Engineer: The target is an HMA domain-containing protein from Flavobacteriaceae: MKTLLFSLFLCLTFFTTQAQINSKTSDATLLVNGNECNKCSLELTREGLKKMTLATNSESVKIVSFKLKVPGCPTIHVYGHKFNHRGLSALKKASIGSRIAIFGIDTNKGVIKTSVRVTLK

The starting nanobody, numbered sequentially rather than by an antibody scheme: EVQLVESGGGLVQPGGSLRLSCVGSGRTFSIDSMGWYRQAPGQEPEFLARIFLGGPTIYADSVKGRFTISRDLAKSTVYLQMDYLKPEDTAVYYCNANFEDSPDSAWGQGTQVTVSS

Here is the predicted structure of the unmutated complex.
Amino acid sequence: MKTLLFSLFLCLTFFTTQAQINSKTSDATLLVNGNECNKCSLELTREGLKKMTLATNSESVKIVSFKLKVPGCPTIHVYGHKFNHRGLSALKKASIGSRIAIFGIDTNKGVIKTSVRVTLK
Amino acid sequence: EVQLVESGGGLVQPGGSLRLSCVGSGRTFSIDSMGWYRQAPGQEPEFLARIFLGGPTIYADSVKGRFTISRDLAKSTVYLQMDYLKPEDTAVYYCNANFEDSPDSAWGQGTQVTVSS
């Protein structure tokens, strides 16, 4: 009886770790300009947009790439965590009130499914 | 709807090579990039490589120079050539596809790679 209880306890602990093996998403929280972002809907000035950066709340989880969509422009693939020259050029063309999307975020430790939506003010 | 199926995994000796394949089917016209992740038991997923529809590639530093991502657009297939394999490369390898105007991804079921003597 006592040995059976030990076996059941060990089996239960192993079952709780099984769920982590199938995770392809990062558990890290997205930071936009240093602020936590779960369902990011932001209003930013053009100056704020030019300085926008992506990070996570974990030093070990680094942004590898993301996508930028500016209305009227093709989707831009950005390598790293800051806008490249193509991204900044597209942002210069955006009108006040434009809804800009940042999505398709890869990290070194999984994807982040959160999208960032920015309205230019 | 897109389905991804990985193949080409298996047992290989240290220093050996493997080539993984990922075949997409369904509405593949909306895919704008494909990539590879891996996950060992009890570990977080690890980004390896991505190839974008226009041709650019990116690699994790841990595999740069040993792994090469490529594609065959006509076959809706992406490949991962893995050279100079080490025991620490042992993992399940997952293919991933991203779509042009969606944060959603498609994932394969994975293919096991084991590097052991």

Analyst: All structures and binding effects here are computed, not measured.

Engineer: Changing the binder's Asp32 to Gln leaves predicted binding about equal. True or false?

Analyst: False; it is predicted to be far worse. Asp32, in CDR1, forms a salt bridge with Lys67 on a target strand. The mutant has no reliable bound arrangement, plausibly because neutral Gln gives up that charge pairing.

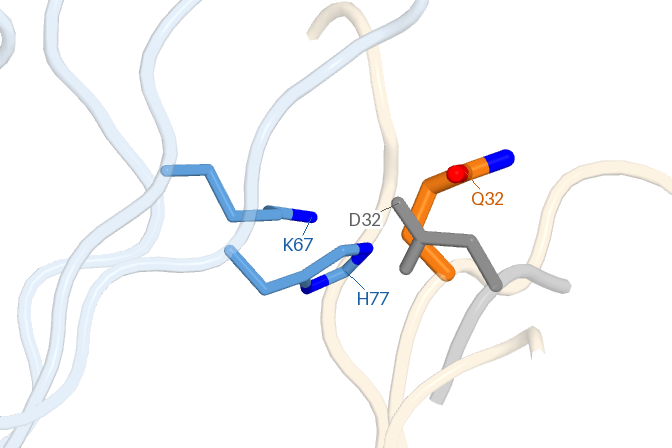
Binder Asp32 to Gln is shown near target Lys67 and His77, with the old side chain gray, the new one orange and target residues blue. The close-ups each come from a single predicted structure, whose polar contacts are dashed; the text goes by what most predictions agree on, which may be fewer bonds.

Engineer: Consider the binder's Ile58 to Met. Does it raise, lower or preserve binding?

Analyst: It lowers predicted binding sharply. Ile58, in CDR2, rests against the target's Tyr79, and the mutant cannot be placed with confidence. Flexible Met may support that ring less well than branched Ile.

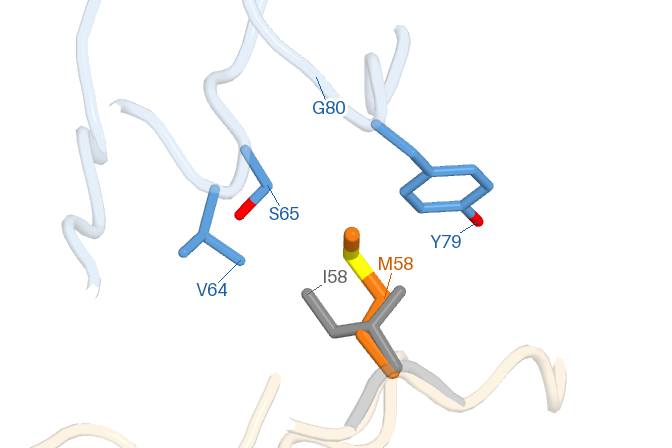
Binder Ile58 to Met is overlaid on the earlier pose, near target Val64 and Tyr79.

Engineer: The binder improves with Ser102 to Tyr. Agree or disagree?

Analyst: Disagree; modelled binding is far worse. Ser102, in CDR3, only grazes the target's Lys67 and Phe103. A bulky ring might disturb the loop, but the mutant's placement is too uncertain to tell.

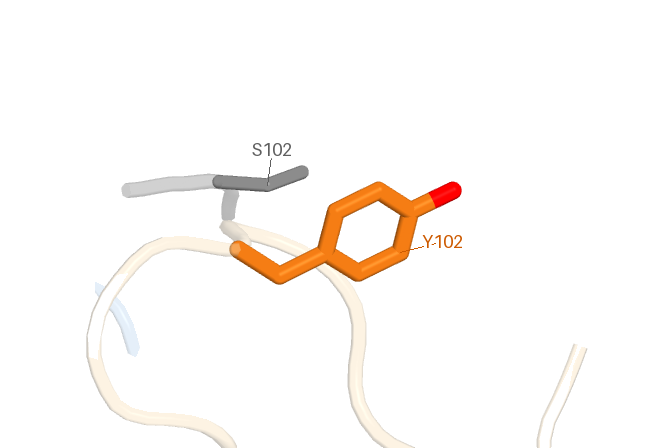
Binder Ser102 to Tyr is shown with no target residue close enough to draw.

Engineer: How does binding shift, if at all, with the binder's Ile58 to Ser?

Analyst: The prediction shifts steeply downward, and no dependable complex emerges. Small, polar Ser probably cannot replace the hydrophobic surface that Ile offers the target's Tyr79.

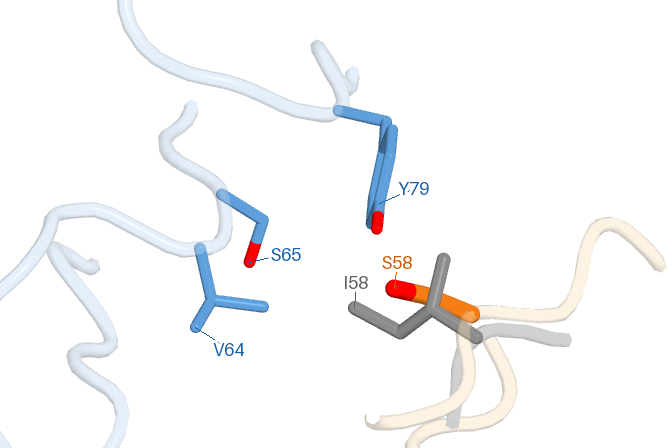
Binder Ile58 to Ser appears beside target Val64, Ser65 and Tyr79.

Engineer: Say we put Asp32 to Gln, Asn98 to Gln and Phe99 to Tyr into the binder. Gain, loss or no real change?

Analyst: No real change is predicted, so the starting design stays. Gln32 hydrogen-bonds to target Lys67 in place of the salt bridge. In CDR3, Asn98 hardly reaches the target, whereas Gln98 lies against its Lys67 and hydrogen-bonds to its Asp106. Tyr99 keeps the backbone bond to that lysine. Since Gln32 alone is so costly, the CDR3 pair seems to compensate.

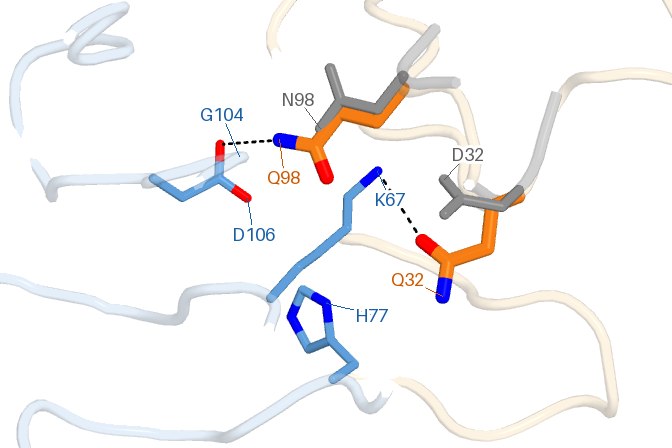
Binder Asp32 to Gln and Asn98 to Gln appear with target Lys67, Gly104 and Asp106.

Engineer: With Phe52 to Met, the binder does about as well as before. True or false?

Analyst: False; it is predicted to bind better and becomes the best design so far. Both side chains at this CDR2 position lean on the target's His77 and Tyr79. Met may adapt better to those rings, though the contacts alone don't explain the gain.

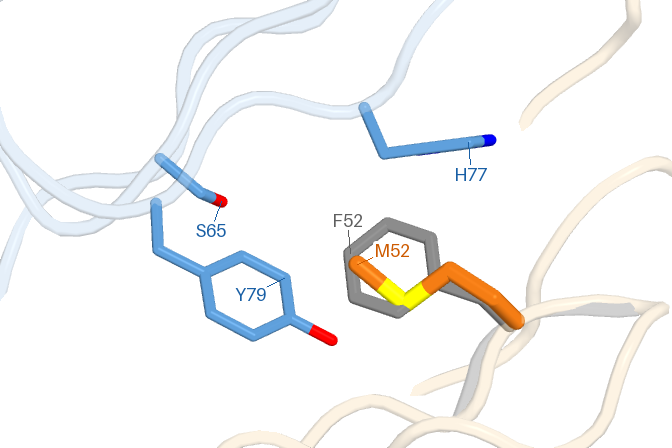
Binder Phe52 to Met is drawn with target His77 and Tyr79.

Engineer: Consider Glu100 to Arg in that Met52 binder. Is binding raised, lowered or preserved?

Analyst: Lowered, in the prediction. Glu100, in CDR3, holds the target's Thr75 through backbone and side-chain hydrogen bonds. Arg merely brushes target Thr75 and Phe103, so losing those bonds is a likely cost.

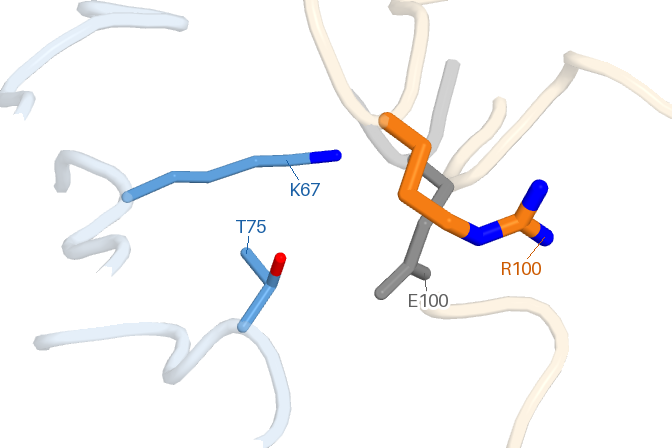
Binder Glu100 to Arg is shown near target Lys67 and Thr75.

Engineer: A binder with Arg50 to Glu, Thr57 to Asn and Glu100 to His beats the best design so far. Agree or disagree?

Analyst: Disagree; expected binding is far worse, with no trustworthy pose. In CDR2, Arg50 forms a salt bridge with target Asp106, while Thr57 skims target Tyr79. Glu50 would face a like charge, and His100 may lose the bonds to target Thr75, but the blame cannot be divided.

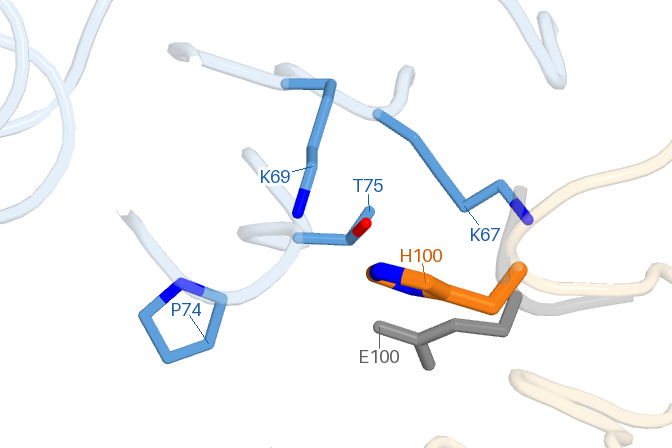
Binder Glu100 to His is overlaid on the earlier pose, near target Lys67, Lys69 and Thr75.

Engineer: Can you tell me how binding shifts with the binder's Ser105 to Asn?

Analyst: Predicted binding shifts upward, and Asn105 is carried forward with Met52. Ser105, in CDR3, has no steady partner, whereas Asn reaches the target's Val111. The binder's Asn98 also gains a hydrogen bond to target Lys67, suggesting that the loop settles more favorably.

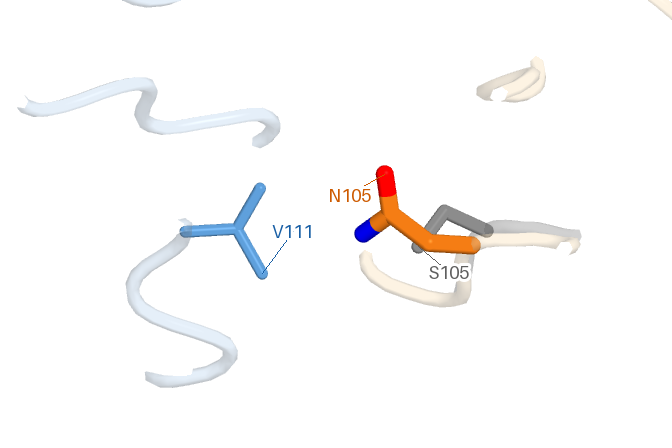
Binder Ser105 to Asn appears beside target Val111.

Engineer: Say the binder takes Pro56 to Tyr, Ile58 to Val and Asn105 to Thr. Gain, loss or no real change?

Analyst: A large predicted loss. Position 56, in CDR2, stays at the fringe of target Tyr79, and Val58 still presses on that ring. Thr105 loses the contact with target Val111, and binder Asn98 loses its bond to target Lys67. Those losses may outweigh a bond gained between binder Asp101 and target Thr75, though no mutation is isolated.

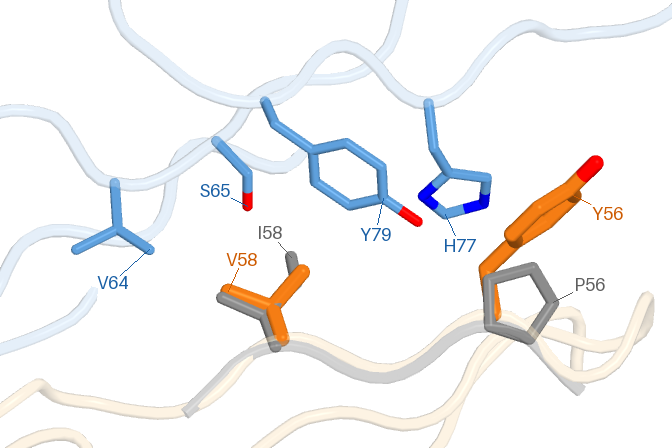
Binder Ile58 to Val and Pro56 to Tyr are drawn with target Val64, His77 and Tyr79.

Engineer: A binder with Met52 to Pro, Asn98 to Gln and Phe99 to Tyr roughly equals the best design so far. True or false?

Analyst: False; modelled binding is better, and all three are kept. Pro52 contacts target His77 but no longer Tyr79. Gln98 trades the bond to target Lys67 for packing against target Gly104 and a hydrogen bond to its backbone. Tyr99 retains the backbone bond to that lysine. The longer reach of Gln may help, but the credit belongs to the set.

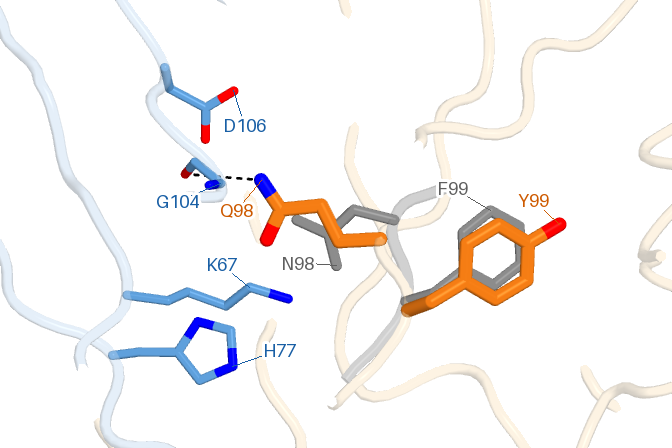
Binder Asn98 to Gln and Phe99 to Tyr appear with target Lys67, Gly104 and Asp106.

Engineer: Consider Pro52 to Phe in this new binder. Does it raise, lower or preserve binding?

Analyst: It preserves predicted binding, and Pro stays. Phe touches target Tyr79 as well as His77. Binder Ser33 gains a hydrogen bond to target Lys67 as binder Tyr99 loses its own, and binder Gln98 switches its bond from target Gly104 to Asp106. These exchanges may cancel out.

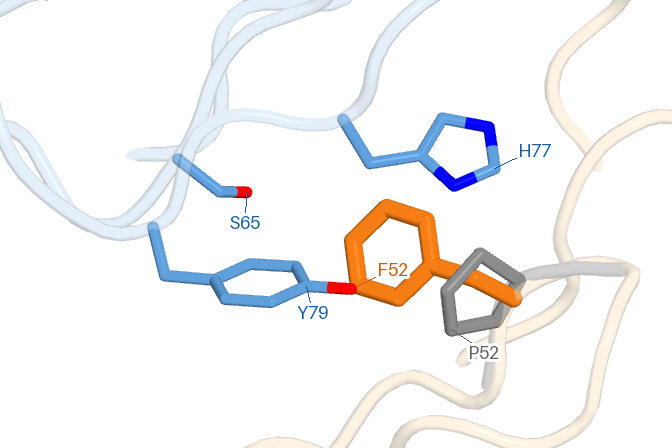
Binder Pro52 to Phe is shown beside target His77 and Tyr79.

Engineer: Changing its Ser33 to Gly makes a better binder. Agree or disagree?

Analyst: Disagree; the prediction is about equal, so Ser stays. This CDR1 residue only grazes target His77, and Gly has no steady contact. Binder Arg50 also stops packing against target Asp106, apparently at little cost.

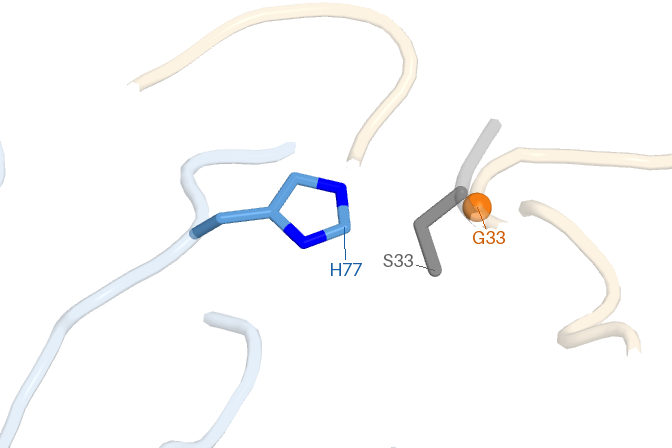
Binder Ser33 to Gly appears near target His77.

Engineer: Which way does binding move, if at all, with the binder's Gln98 to Leu?

Analyst: Far downward, as modelled. Leu still sits against target Gly104 but cannot hydrogen-bond to its backbone, and binder Arg50 loses its packing against target Asp106. A hydrophobic side chain here probably leaves nearby polar groups without a partner.

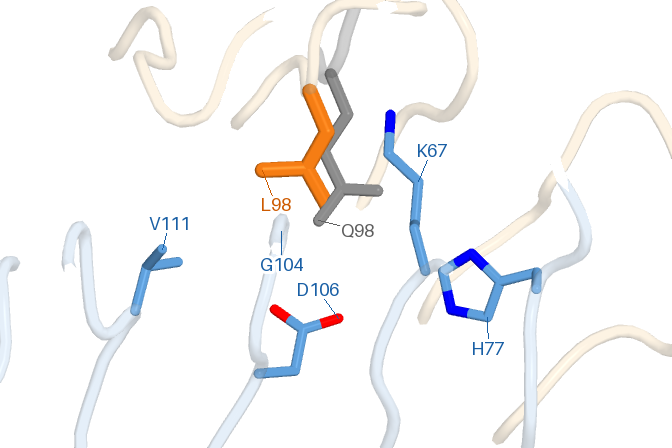
Binder Gln98 to Leu is drawn among target Lys67, Gly104 and Asp106.

Engineer: Say we build Tyr99 to Glu into the binder. Gain, loss or no real change?

Analyst: No real change is expected, and Tyr stays. The bond to target Lys67 uses the binder's backbone, which Glu supplies too. Binder Gln98 loses its bond to target Gly104, so that bond alone is unlikely to explain the Leu result.

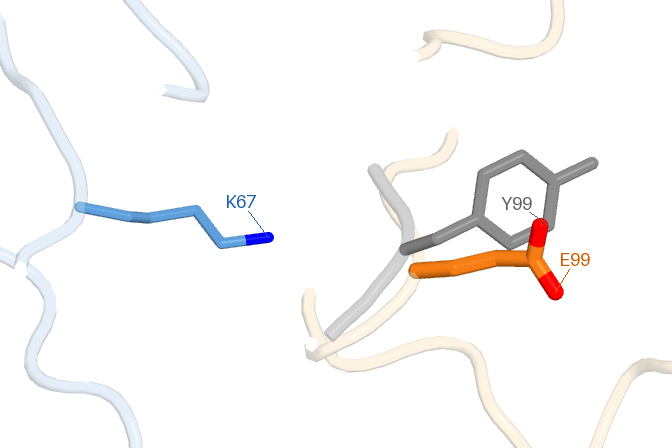
Binder Tyr99 to Glu is shown near target Lys67.

Engineer: A binder with Ser33 to Gln, Ile58 to Arg and Glu100 to Val about matches the best design so far. True or false?

Analyst: False; computed binding is far worse. Gln33 now rests on target His77 and Arg58 still meets target Tyr79, but Val100 loses the backbone bond to target Thr75. Packing between binder Arg50 and target Asp106 also goes. Replacing Ile58 is a suspect, given the earlier single mutants, but is not isolated here.

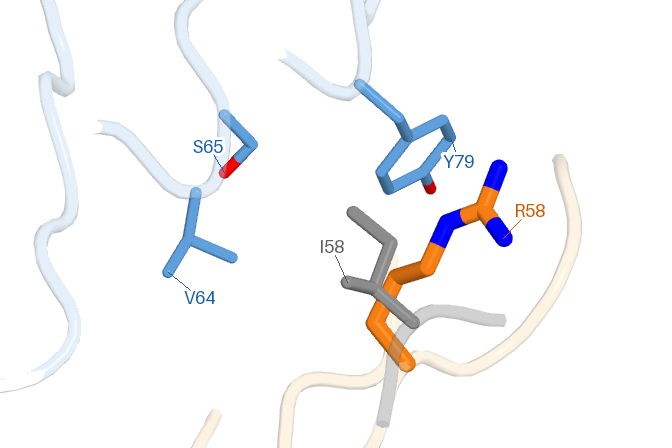
Binder Ile58 to Arg appears with target Val64, Ser65 and Tyr79.

Engineer: Consider Glu100 to Arg again, in the current binder. Is binding raised, lowered or preserved?

Analyst: Preserved, in this prediction, and Glu stays. Arg gives up the backbone bond to target Thr75 and only skims target Lys67, Thr75 and Phe103. Glu100 has no side-chain bond to lose in this design, which may be why the mutation now costs less.

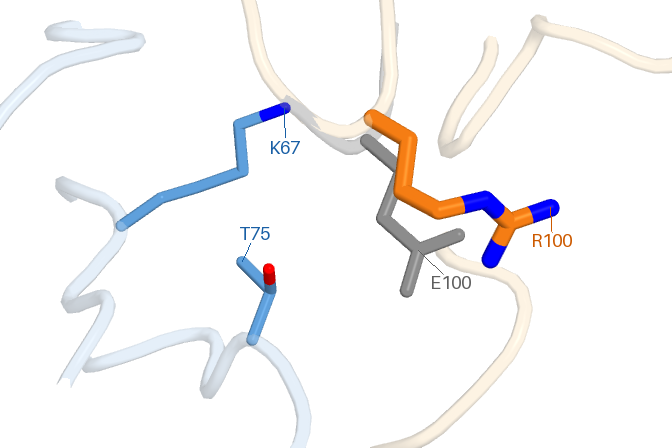
Binder Glu100 to Arg is drawn beside target Lys67 and Thr75.

Engineer: The binder improves with Glu100 to Gln. Agree or disagree?

Analyst: Disagree; predicted binding is about equal, so Gln is not kept. It too loses the backbone bond to target Thr75 and makes only glancing contacts. With negative, neutral and positive residues performing alike, charge here seems unimportant in this design.

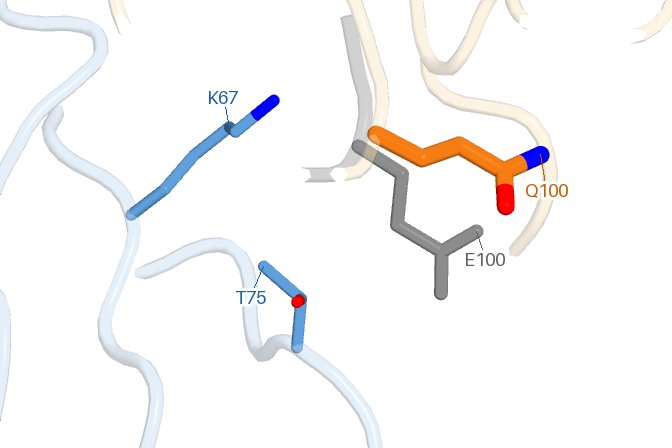
Binder Glu100 to Gln appears near target Lys67 and Thr75.

Engineer: How does binding shift, if at all, with the binder's Asn105 to Phe?

Analyst: It doesn't shift appreciably in the prediction, and Asn stays. In this design Asn105 only brushes target Val111, while Phe lies against target Gly104 and Val111. The added contact brings no evident benefit.

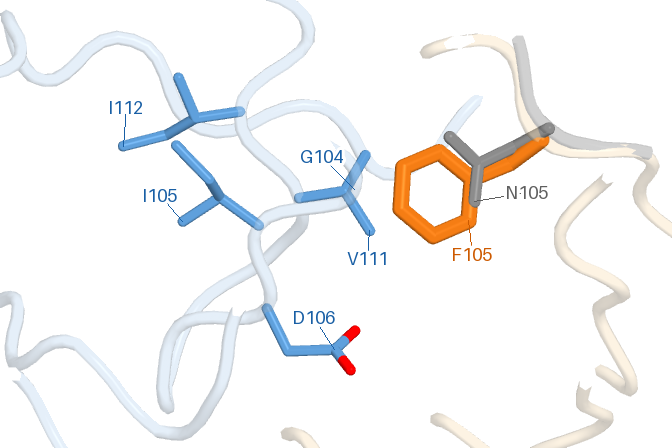
Binder Asn105 to Phe is shown with target Gly104, Asp106 and Val111.

Engineer: Which design is best overall?

Analyst: The one carrying Phe52 to Pro, Asn98 to Gln, Phe99 to Tyr and Ser105 to Asn. Its interface is confidently modelled, and it is predicted to bind far better than the start: EVQLVESGGGLVQPGGSLRLSCVGSGRTFSIDSMGWYRQAPGQEPEFLARIPLGGPTIYADSVKGRFTISRDLAKSTVYLQMDYLKPEDTAVYYCNAQYEDSPDNAWGQGTQVTVSS

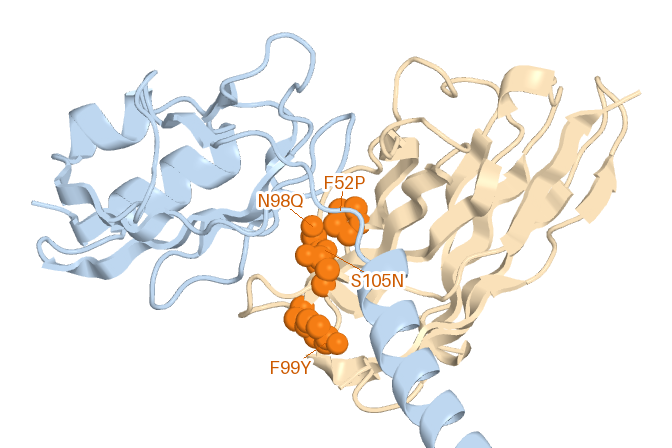
The final complex shows the target in pale blue and the binder in pale orange, with side chains that differ from the start as orange spheres.

Engineer: What does this target want from a binder?

Analyst: The predictions favor complementary charges: binder Asp32 opposite target Lys67, and binder Arg50 opposite target Asp106, although Arg50 is changed only alongside other mutations. They favor Ile at binder position 58 against target Tyr79, and a polar amide at binder position 98 near target Gly104 and Asp106.

The framework supplies much of the modelled interface, though no mutant tests it. Binder Tyr37 and Phe47 meet the target loop around Asp106, binder Glu44 pairs with target Lys109, and binder Gln39, Pro45, Tyr94 and Trp107 gather around target Lys24.

Other binder positions have more freedom. In the final design, Pro or Phe serves at 52 against target His77, and Asn or Phe at 105 near target Val111. Position 99 bonds through its backbone and accepts Glu, while 100 accepts Arg or Gln, although Arg hurts in an earlier design.

The predictions argue against replacing the binder's Ile58, neutralizing its Asp32 alone, or placing Leu at 98 or Tyr at 102. They also favor rechecking a mutation whenever the rest of the binder changes.